# Fitting a minibinder to the arginines of a MarR regulator

On one helix of this MarR family transcriptional regulator sits an arginine that our 80-residue starting minibinder approached from two helices at once, surrounding it with acidic side chains. All structures and outcomes here were computed rather than measured, so every statement about binding is a prediction from a modelled interface.

Target: MTEEPNSHDTAAALLDGLGLLLRRMRQIRMGPGEPSGPERTALARLDRGGPATSAELARREQISPQSMGATLAALQARGLVEVTADPQDGRRKVLSVSEDGMQVLRDKRSARTELVAGVLDARFDRTELAQLATAAPLLLRLAEHVIPPDADPSGDADTGSATRSASGTATHGTDR

Starting binder: PPPPTAADIVEDMLMSLIASLPTVPPPTLRREGSELRSAIRSEIRRARRRGDPDMVDELYDVILMLHEFEDIVDALARRQ

In silico complex, binder last:
Amino acid sequence: MTEEPNSHDTAAALLDGLGLLLRRMRQIRMGPGEPSGPERTALARLDRGGPATSAELARREQISPQSMGATLAALQARGLVEVTADPQDGRRKVLSVSEDGMQVLRDKRSARTELVAGVLDARFDRTELAQLATAAPLLLRLAEHVIPPDADPSGDADTGSATRSASGTATHGTDR
Amino acid sequence: PPPPTAADIVEDMLMSLIASLPTVPPPTLRREGSELRSAIRSEIRRARRRGDPDMVDELYDVILMLHEFEDIVDALARRQ
Repeated sequence: MTEEPNSHDTAAALLDGLGLLLRRMRQIRMGPGEPSGPERTALARLDRGGPATSAELARREQISPQSMGATLAALQARGLVEVTADPQDGRRKVLSVSEDGMQVLRDKRSARTELVAGVLDARFDRTELAQLATAAPLLLRLAEHVIPPDADPSGDADTGSATRSASGTATHGTDR
Repeated sequence: PPPPTAADIVEDMLMSLIASLPTVPPPTLRREGSELRSAIRSEIRRARRRGDPDMVDELYDVILMLHEFEDIVDALARRQ
């Protein structure tokens, strides 16, 4: 006998299940060619933020310039980052993700998908797979609204008015 | 059930910060994110001294999750 699901219990179950899944995905290692922890964080910064100097990367990661320099040298030796002259100061070096570095990032995403697909094939039946396939776009919709994209907490409509219109925020914060 | 690891603990702290995004001002979020980064780096140093490279790798993966939080806080701060 099951009771009709409510939003609080559903949210708690989703957060518990997704949290465990993400933790297990975090623990997956791709083998001997995988970049080290420091290398992965530097690649991620360059992928998301675009080209940057060693000093900018060290500041964002809150590590010494020497440690960031060593990380970037290792990435460059593996061909995963490229160095060019800074357009505004030719003596400064700007780093970016190379084509090989982009391929490593793409391959990791593909390998994770294949691993999950293998588990789905081995441990889930057709009905369970259909349920997950139906839920996937719902999870995307949930993620899009966790921080309301059309509501600015800083009072986009009027500076600081978000708190003054709390009733309006509460009545339409989830489905806008 | 096994006890939480250092990576589990700092990840739970990150989830709490993420849950506070709608209600806490960006300067406070930025300060708390910086404090969590410092705590994660302290745990990385401890794991290295113990010779535990798997824990070091897990802790760096929590830093990758923290990157997403930091980007969100930066975006919120620009809108204020």

That arginine was the target's Arg26. The binder's first helix faced it and Arg23, its second met the target's Glu61 and Gln62, and its third ran past the target's Arg40, Thr41, Arg45 and Arg48.

## The acidic side of the third helix

The first mutant carried D61E, which seemed to raise predicted affinity. The binder's Asp61 had packed against the target's Arg26 and formed a salt bridge with Arg40. Glutamate, one carbon longer, kept both and also reached Lys108. That reach probably outweighed the cost of approaching the target's negatively charged Glu34. This became the best design so far.

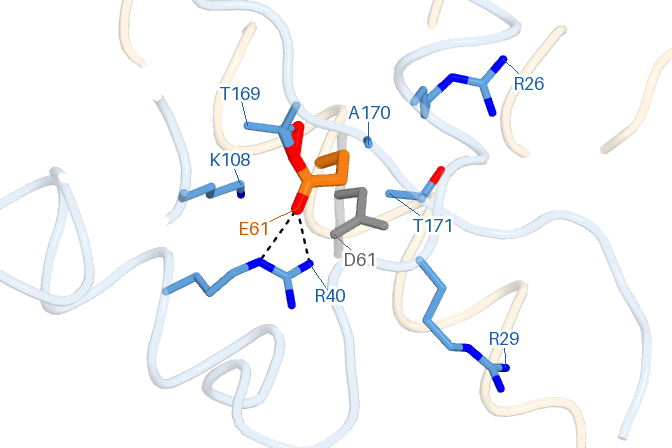
D61E near the target's Arg26, Arg40 and Lys108, with the old side chain in gray, the new one in orange and target residues in blue. Here and below, any dashes link polar atoms that lie close in one sampled model; the text counts only contacts that most of the models share.

For E11K, E61Q and E68R together, the predicted binding outlook was far worse. The three binder glutamates had formed salt bridges with the target's Arg26, with Arg40 and Lys108, and with Arg48, respectively. The mutant had no reliable pose. Neutralizing one acid and reversing two probably made it too positive for this surface, so it was dropped.

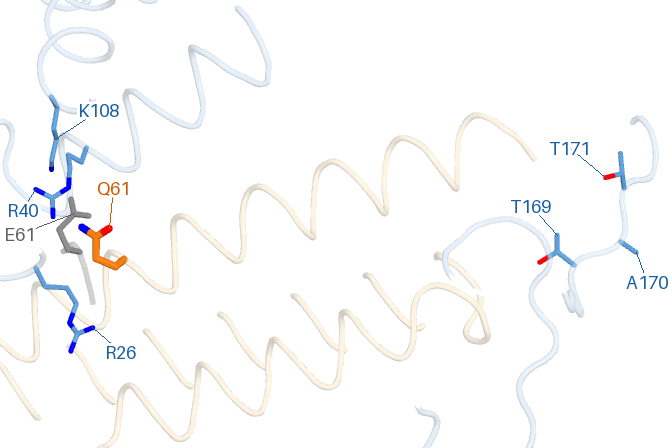
E61Q with the target's Arg26, Arg40 and Lys108.

Combining D54E, E61D and E68M decreased predicted binding. The binder's position 54 kept its salt bridge to the target's Arg29, but the shorter Asp61 lost Lys108, and Met68 only grazed Arg48 where glutamate had paired with it. Undoing D61E could explain the decline, though the other substitutions may have contributed. None was kept.

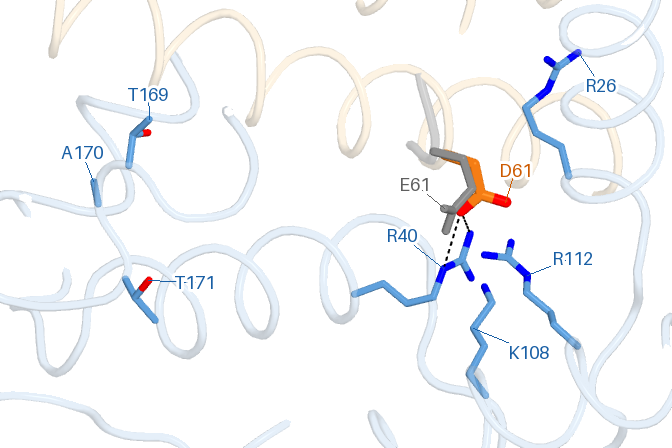
E61D among the target's Arg26, Arg40, Lys108 and Arg112.

## Contacts on the first and second helices

The mutant with D8E, E11Y and D54E lost predicted affinity. The binder's Glu8 still packed on the target's Arg23 but lacked aspartate's salt bridges to Arg23 and Arg26. Tyr11 lay against Arg26 without the former charge pairing, and Glu54 let go of Arg29. The pose shifted, and the binder's Glu58 also lost Arg26. These broken charge pairs plausibly explained the result, and the mutant was discarded.

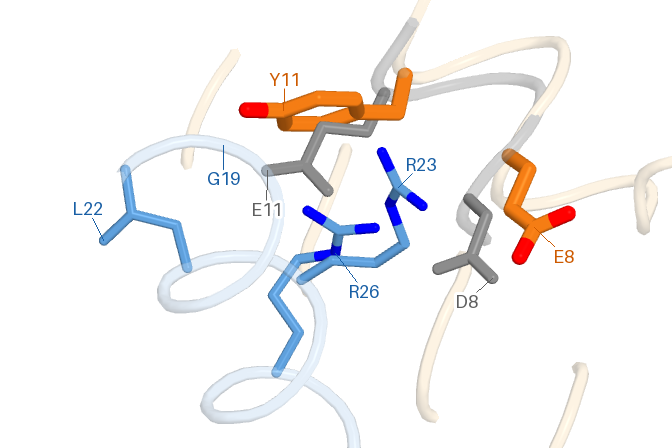
E11Y and D8E beside the target's Arg23 and Arg26.

With R37N and L64V, association was predicted to be less favorable than for the best design so far. On the second helix, Asn37 escaped arginine's repulsion from the target's Arg45 and still touched Gln62, but traded a salt bridge with the target's Glu61 for a backbone hydrogen bond. On the third, the smaller Val64 packed on Thr41 and Ala44, where leucine had met Arg40 and Thr41. The pose moved too, leaving the cause unclear. Neither substitution stayed.

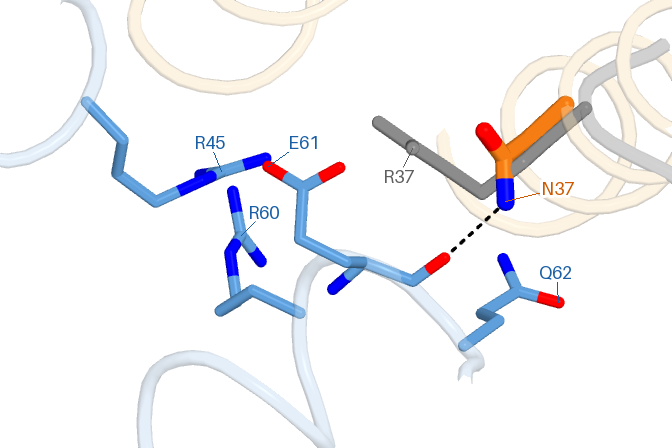
R37N near the target's Arg45, Glu61 and Gln62.

## The rim near Pro148

Carrying D12S and P22G, the binder was predicted to bind about as well as the best design so far. Ser12 gave up aspartate's salt bridge to the target's Arg23. In a binder loop, Pro22 had brushed the target's Val146, and Gly22 brushed Pro148 in a shifted pose. The lost bridge may have been dispensable, or offset by new packing between the binder's Leu76 and the target's Ala151. The pair was not adopted.

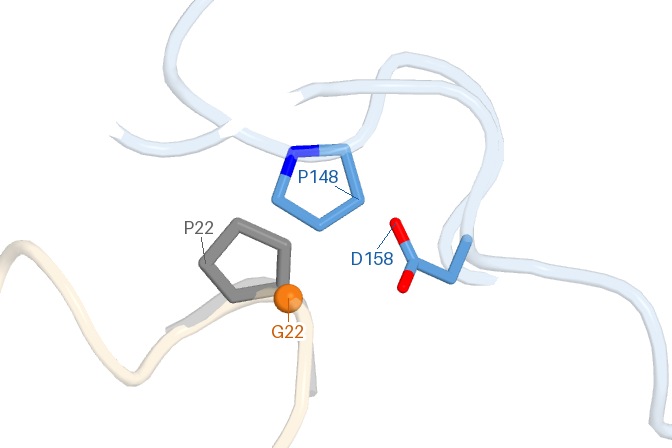
P22G near the target's Pro148 and Asp158, with the old binder laid onto the new pose.

P22E alone appeared to leave predicted affinity where it was. Glutamate packed against the target's Pro148, replacing proline's faint contact with Val146, but formed no salt bridge. This loop position seemed to contribute little, and proline remained.

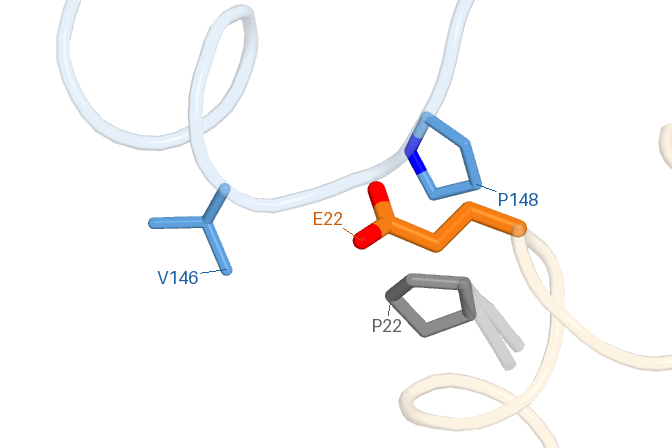
P22E beside the target's Val146 and Pro148.

## Around Arg26 and Arg48

The predicted outlook for E58Q was neutral. The binder's Glu58 had packed on the target's Arg26 and Gln27 and formed a salt bridge with Arg26. Glutamine, similar in shape but uncharged, preserved the packing and made a hydrogen bond instead. That apparently sufficed, but with no gain, glutamate stayed.

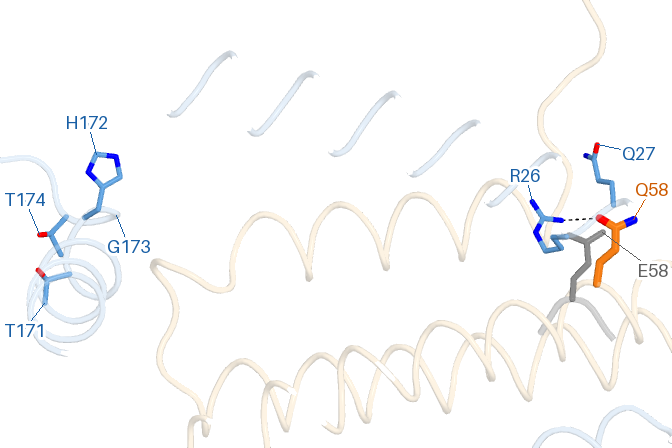
E58Q with the target's Arg26 and Gln27.

Together, E11Q and S38A increased predicted binding. Gln11 replaced a salt bridge to the target's Arg26 with a hydrogen bond, while Ala38 lightly touched Gln62, where serine had made no lasting contact. An amide may have eased the crowding of acids around Arg26, and alanine generally stabilizes helices better than serine. Neither was tested alone, and both entered the best design so far.

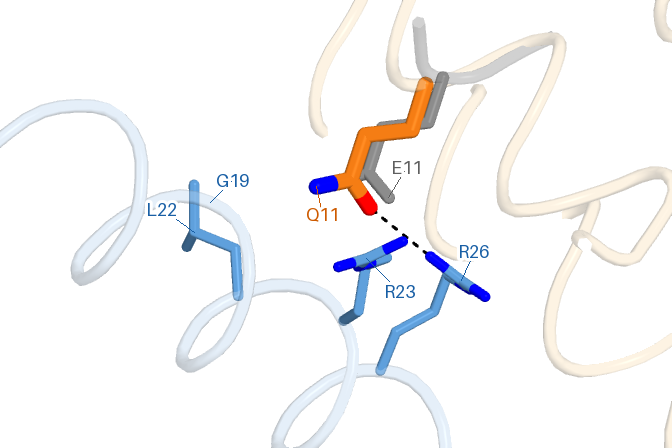
E11Q beside the target's Leu22, Arg23 and Arg26.

The E68I mutant kept roughly the same predicted affinity. Isoleucine only skimmed the target's Arg48, losing glutamate's salt bridge. That bridge therefore looked expendable, perhaps because the binder's nearby Asp71 could also pair with Arg48. Glu68 was retained.

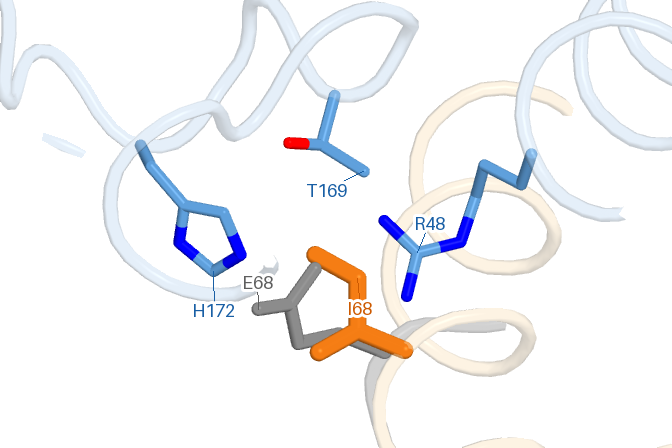
E68I next to the target's Arg48.

## The patch around Thr41 and Arg45

For the binder carrying R37L, V56A and H67M, association was predicted to be more favorable. Leu37 kept arginine's packing on the target's Glu61 and Gln62, shedding its polar bonds but also its repulsion from Arg45. Met67 gave up histidine's hydrogen bonds to the target's Arg45 and Glu61, and extended its packing from Thr41 and Arg45 to Ala44 and Arg48. Flexible methionine may have suited the nonpolar stems of those arginines. Position 56 made no steady contact as valine or alanine.

Elsewhere, the binder's Ser34 and Ala38 gained backbone hydrogen bonds to the target's Gln62, while its Asp74 lost a salt bridge to Arg60. No substitution could be credited alone, and all three joined the best design so far.

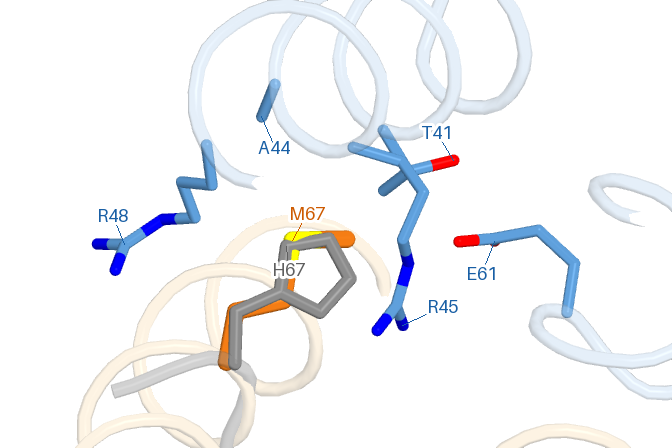
H67M among the target's Thr41, Ala44, Arg45, Arg48 and Glu61.

## Along the third helix

Carrying E58M and E68L, the binder was predicted to bind worse than the best design so far. Met58 still packed on the target's Arg26 and Gln27, and Leu68 on Arg48, but both salt bridges vanished. So did contacts from the binder's Leu21 to the target's Ile147 and from its Arg79 to Asp150. Each acid had earlier been replaceable alone, so the trouble may have been losing both, or methionine's inability to hydrogen bond as glutamine had. Both glutamates stayed.

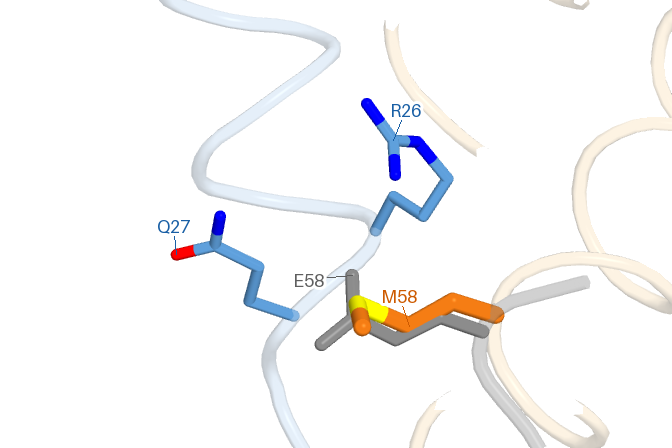
E58M against the target's Arg26 and Gln27.

A7K, I63L and L64F together seemed to leave predicted affinity far lower. The binder's Ala7 had packed on the target's Arg26, and Ile63 and Leu64 on Thr41. No dependable pose emerged afterward. Lysine may have repelled Arg26, or phenylalanine may have overfilled the space by Thr41, but the effects could not be separated. The mutant was set aside.

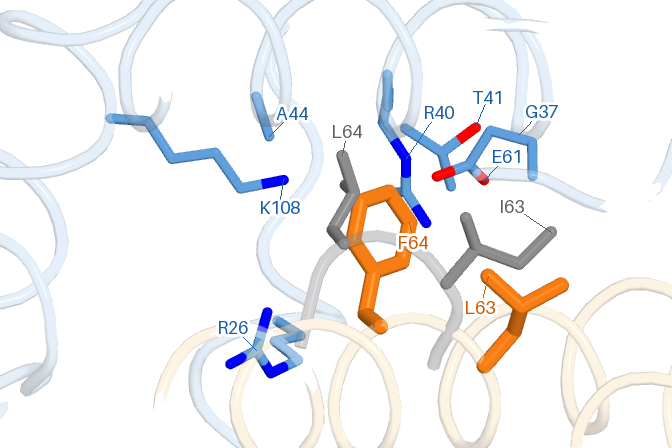
L64F and I63L near the target's Arg40, Thr41 and Ala44.

## The first helix and Arg23

For D8E, Q11E and D12Y, the predicted outlook was negative. The binder's position 8 switched its salt bridge from the target's Arg26 to Arg23, Glu11 regained a bridge to Arg26, and Tyr12 lost aspartate's slight contact with Arg23. Meanwhile, the binder's Ala7 and Glu58 stopped packing on Arg26, although Val62 began to. The added charge pairing evidently did not compensate, and none of the three was kept.

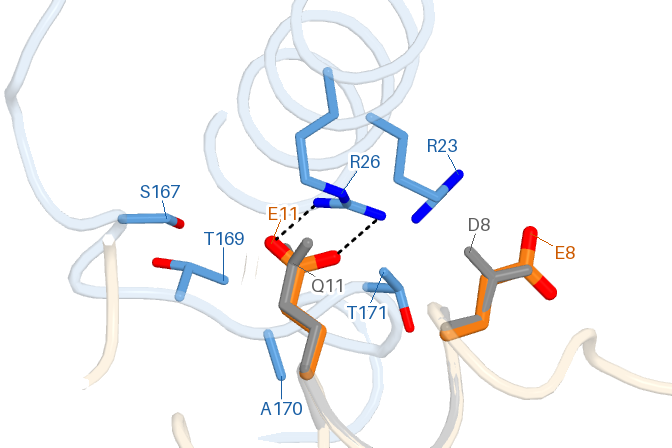
Q11E and D8E by the target's Arg23 and Arg26, with the old binder laid onto the new pose.

A19Q made essentially no difference to predicted binding. Neither alanine nor glutamine at this first-helix position held a steady contact with the target, which probably explained the indifference. Alanine stayed.

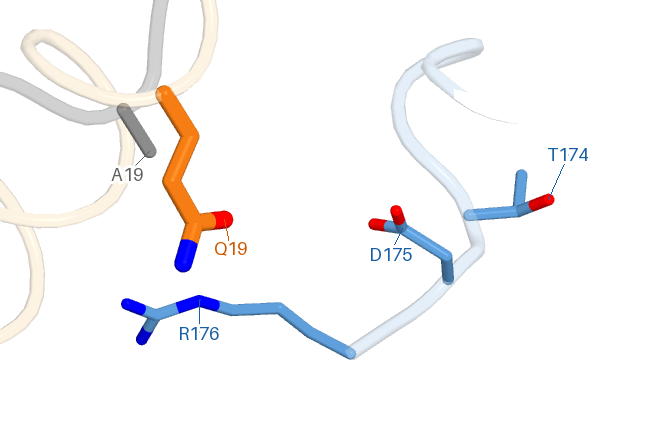
A19Q with the target's Thr174, Asp175 and Arg176.

## What the target wants

The best design overall carried E11Q, R37L, S38A, V56A, D61E and H67M. It was predicted to bind far better than the start, with a confidently modelled interface.

Final binder: PPPPTAADIVQDMLMSLIASLPTVPPPTLRREGSELLAAIRSEIRRARRRGDPDMADELYEVILMLMEFEDIVDALARRQ

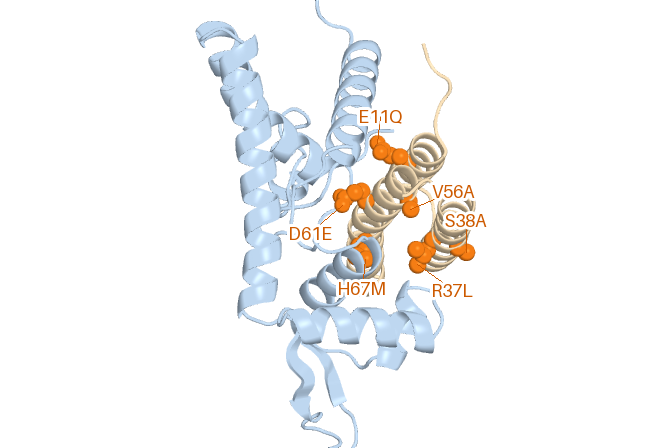
The final complex, with the target in pale blue, the binder in pale orange and side chains that differ from the start as orange spheres.

The predictions favored an acidic third helix. The clearest preference was glutamate at binder position 61, long enough to bridge the target's Arg40 and Lys108 and, in the final model, Arg112. The binder's Asp54 and Asp57 paired with Arg29, and its Glu70 and Asp71 with Arg45 and Arg48. Around the target's Arg26, the favored arrangement had a small Ala7, Asp8, a neutral Gln11, and glutamate or glutamine at 58.

Nonpolar side chains completed the interface: the binder's Tyr60, Ile63, Leu64 and Met67 over the target's Thr41, and its Leu37 and Ala38 by Gln62. Binder positions 19, 22 and 68 each tolerated a lone substitution.

The predictions argued against adding positive charge opposite the arginines, making positions 58 and 68 hydrophobic together, lengthening Asp8 or resizing Leu64. Those warnings all came from mutants with several substitutions, so they were less certain than the preference for glutamate at 61.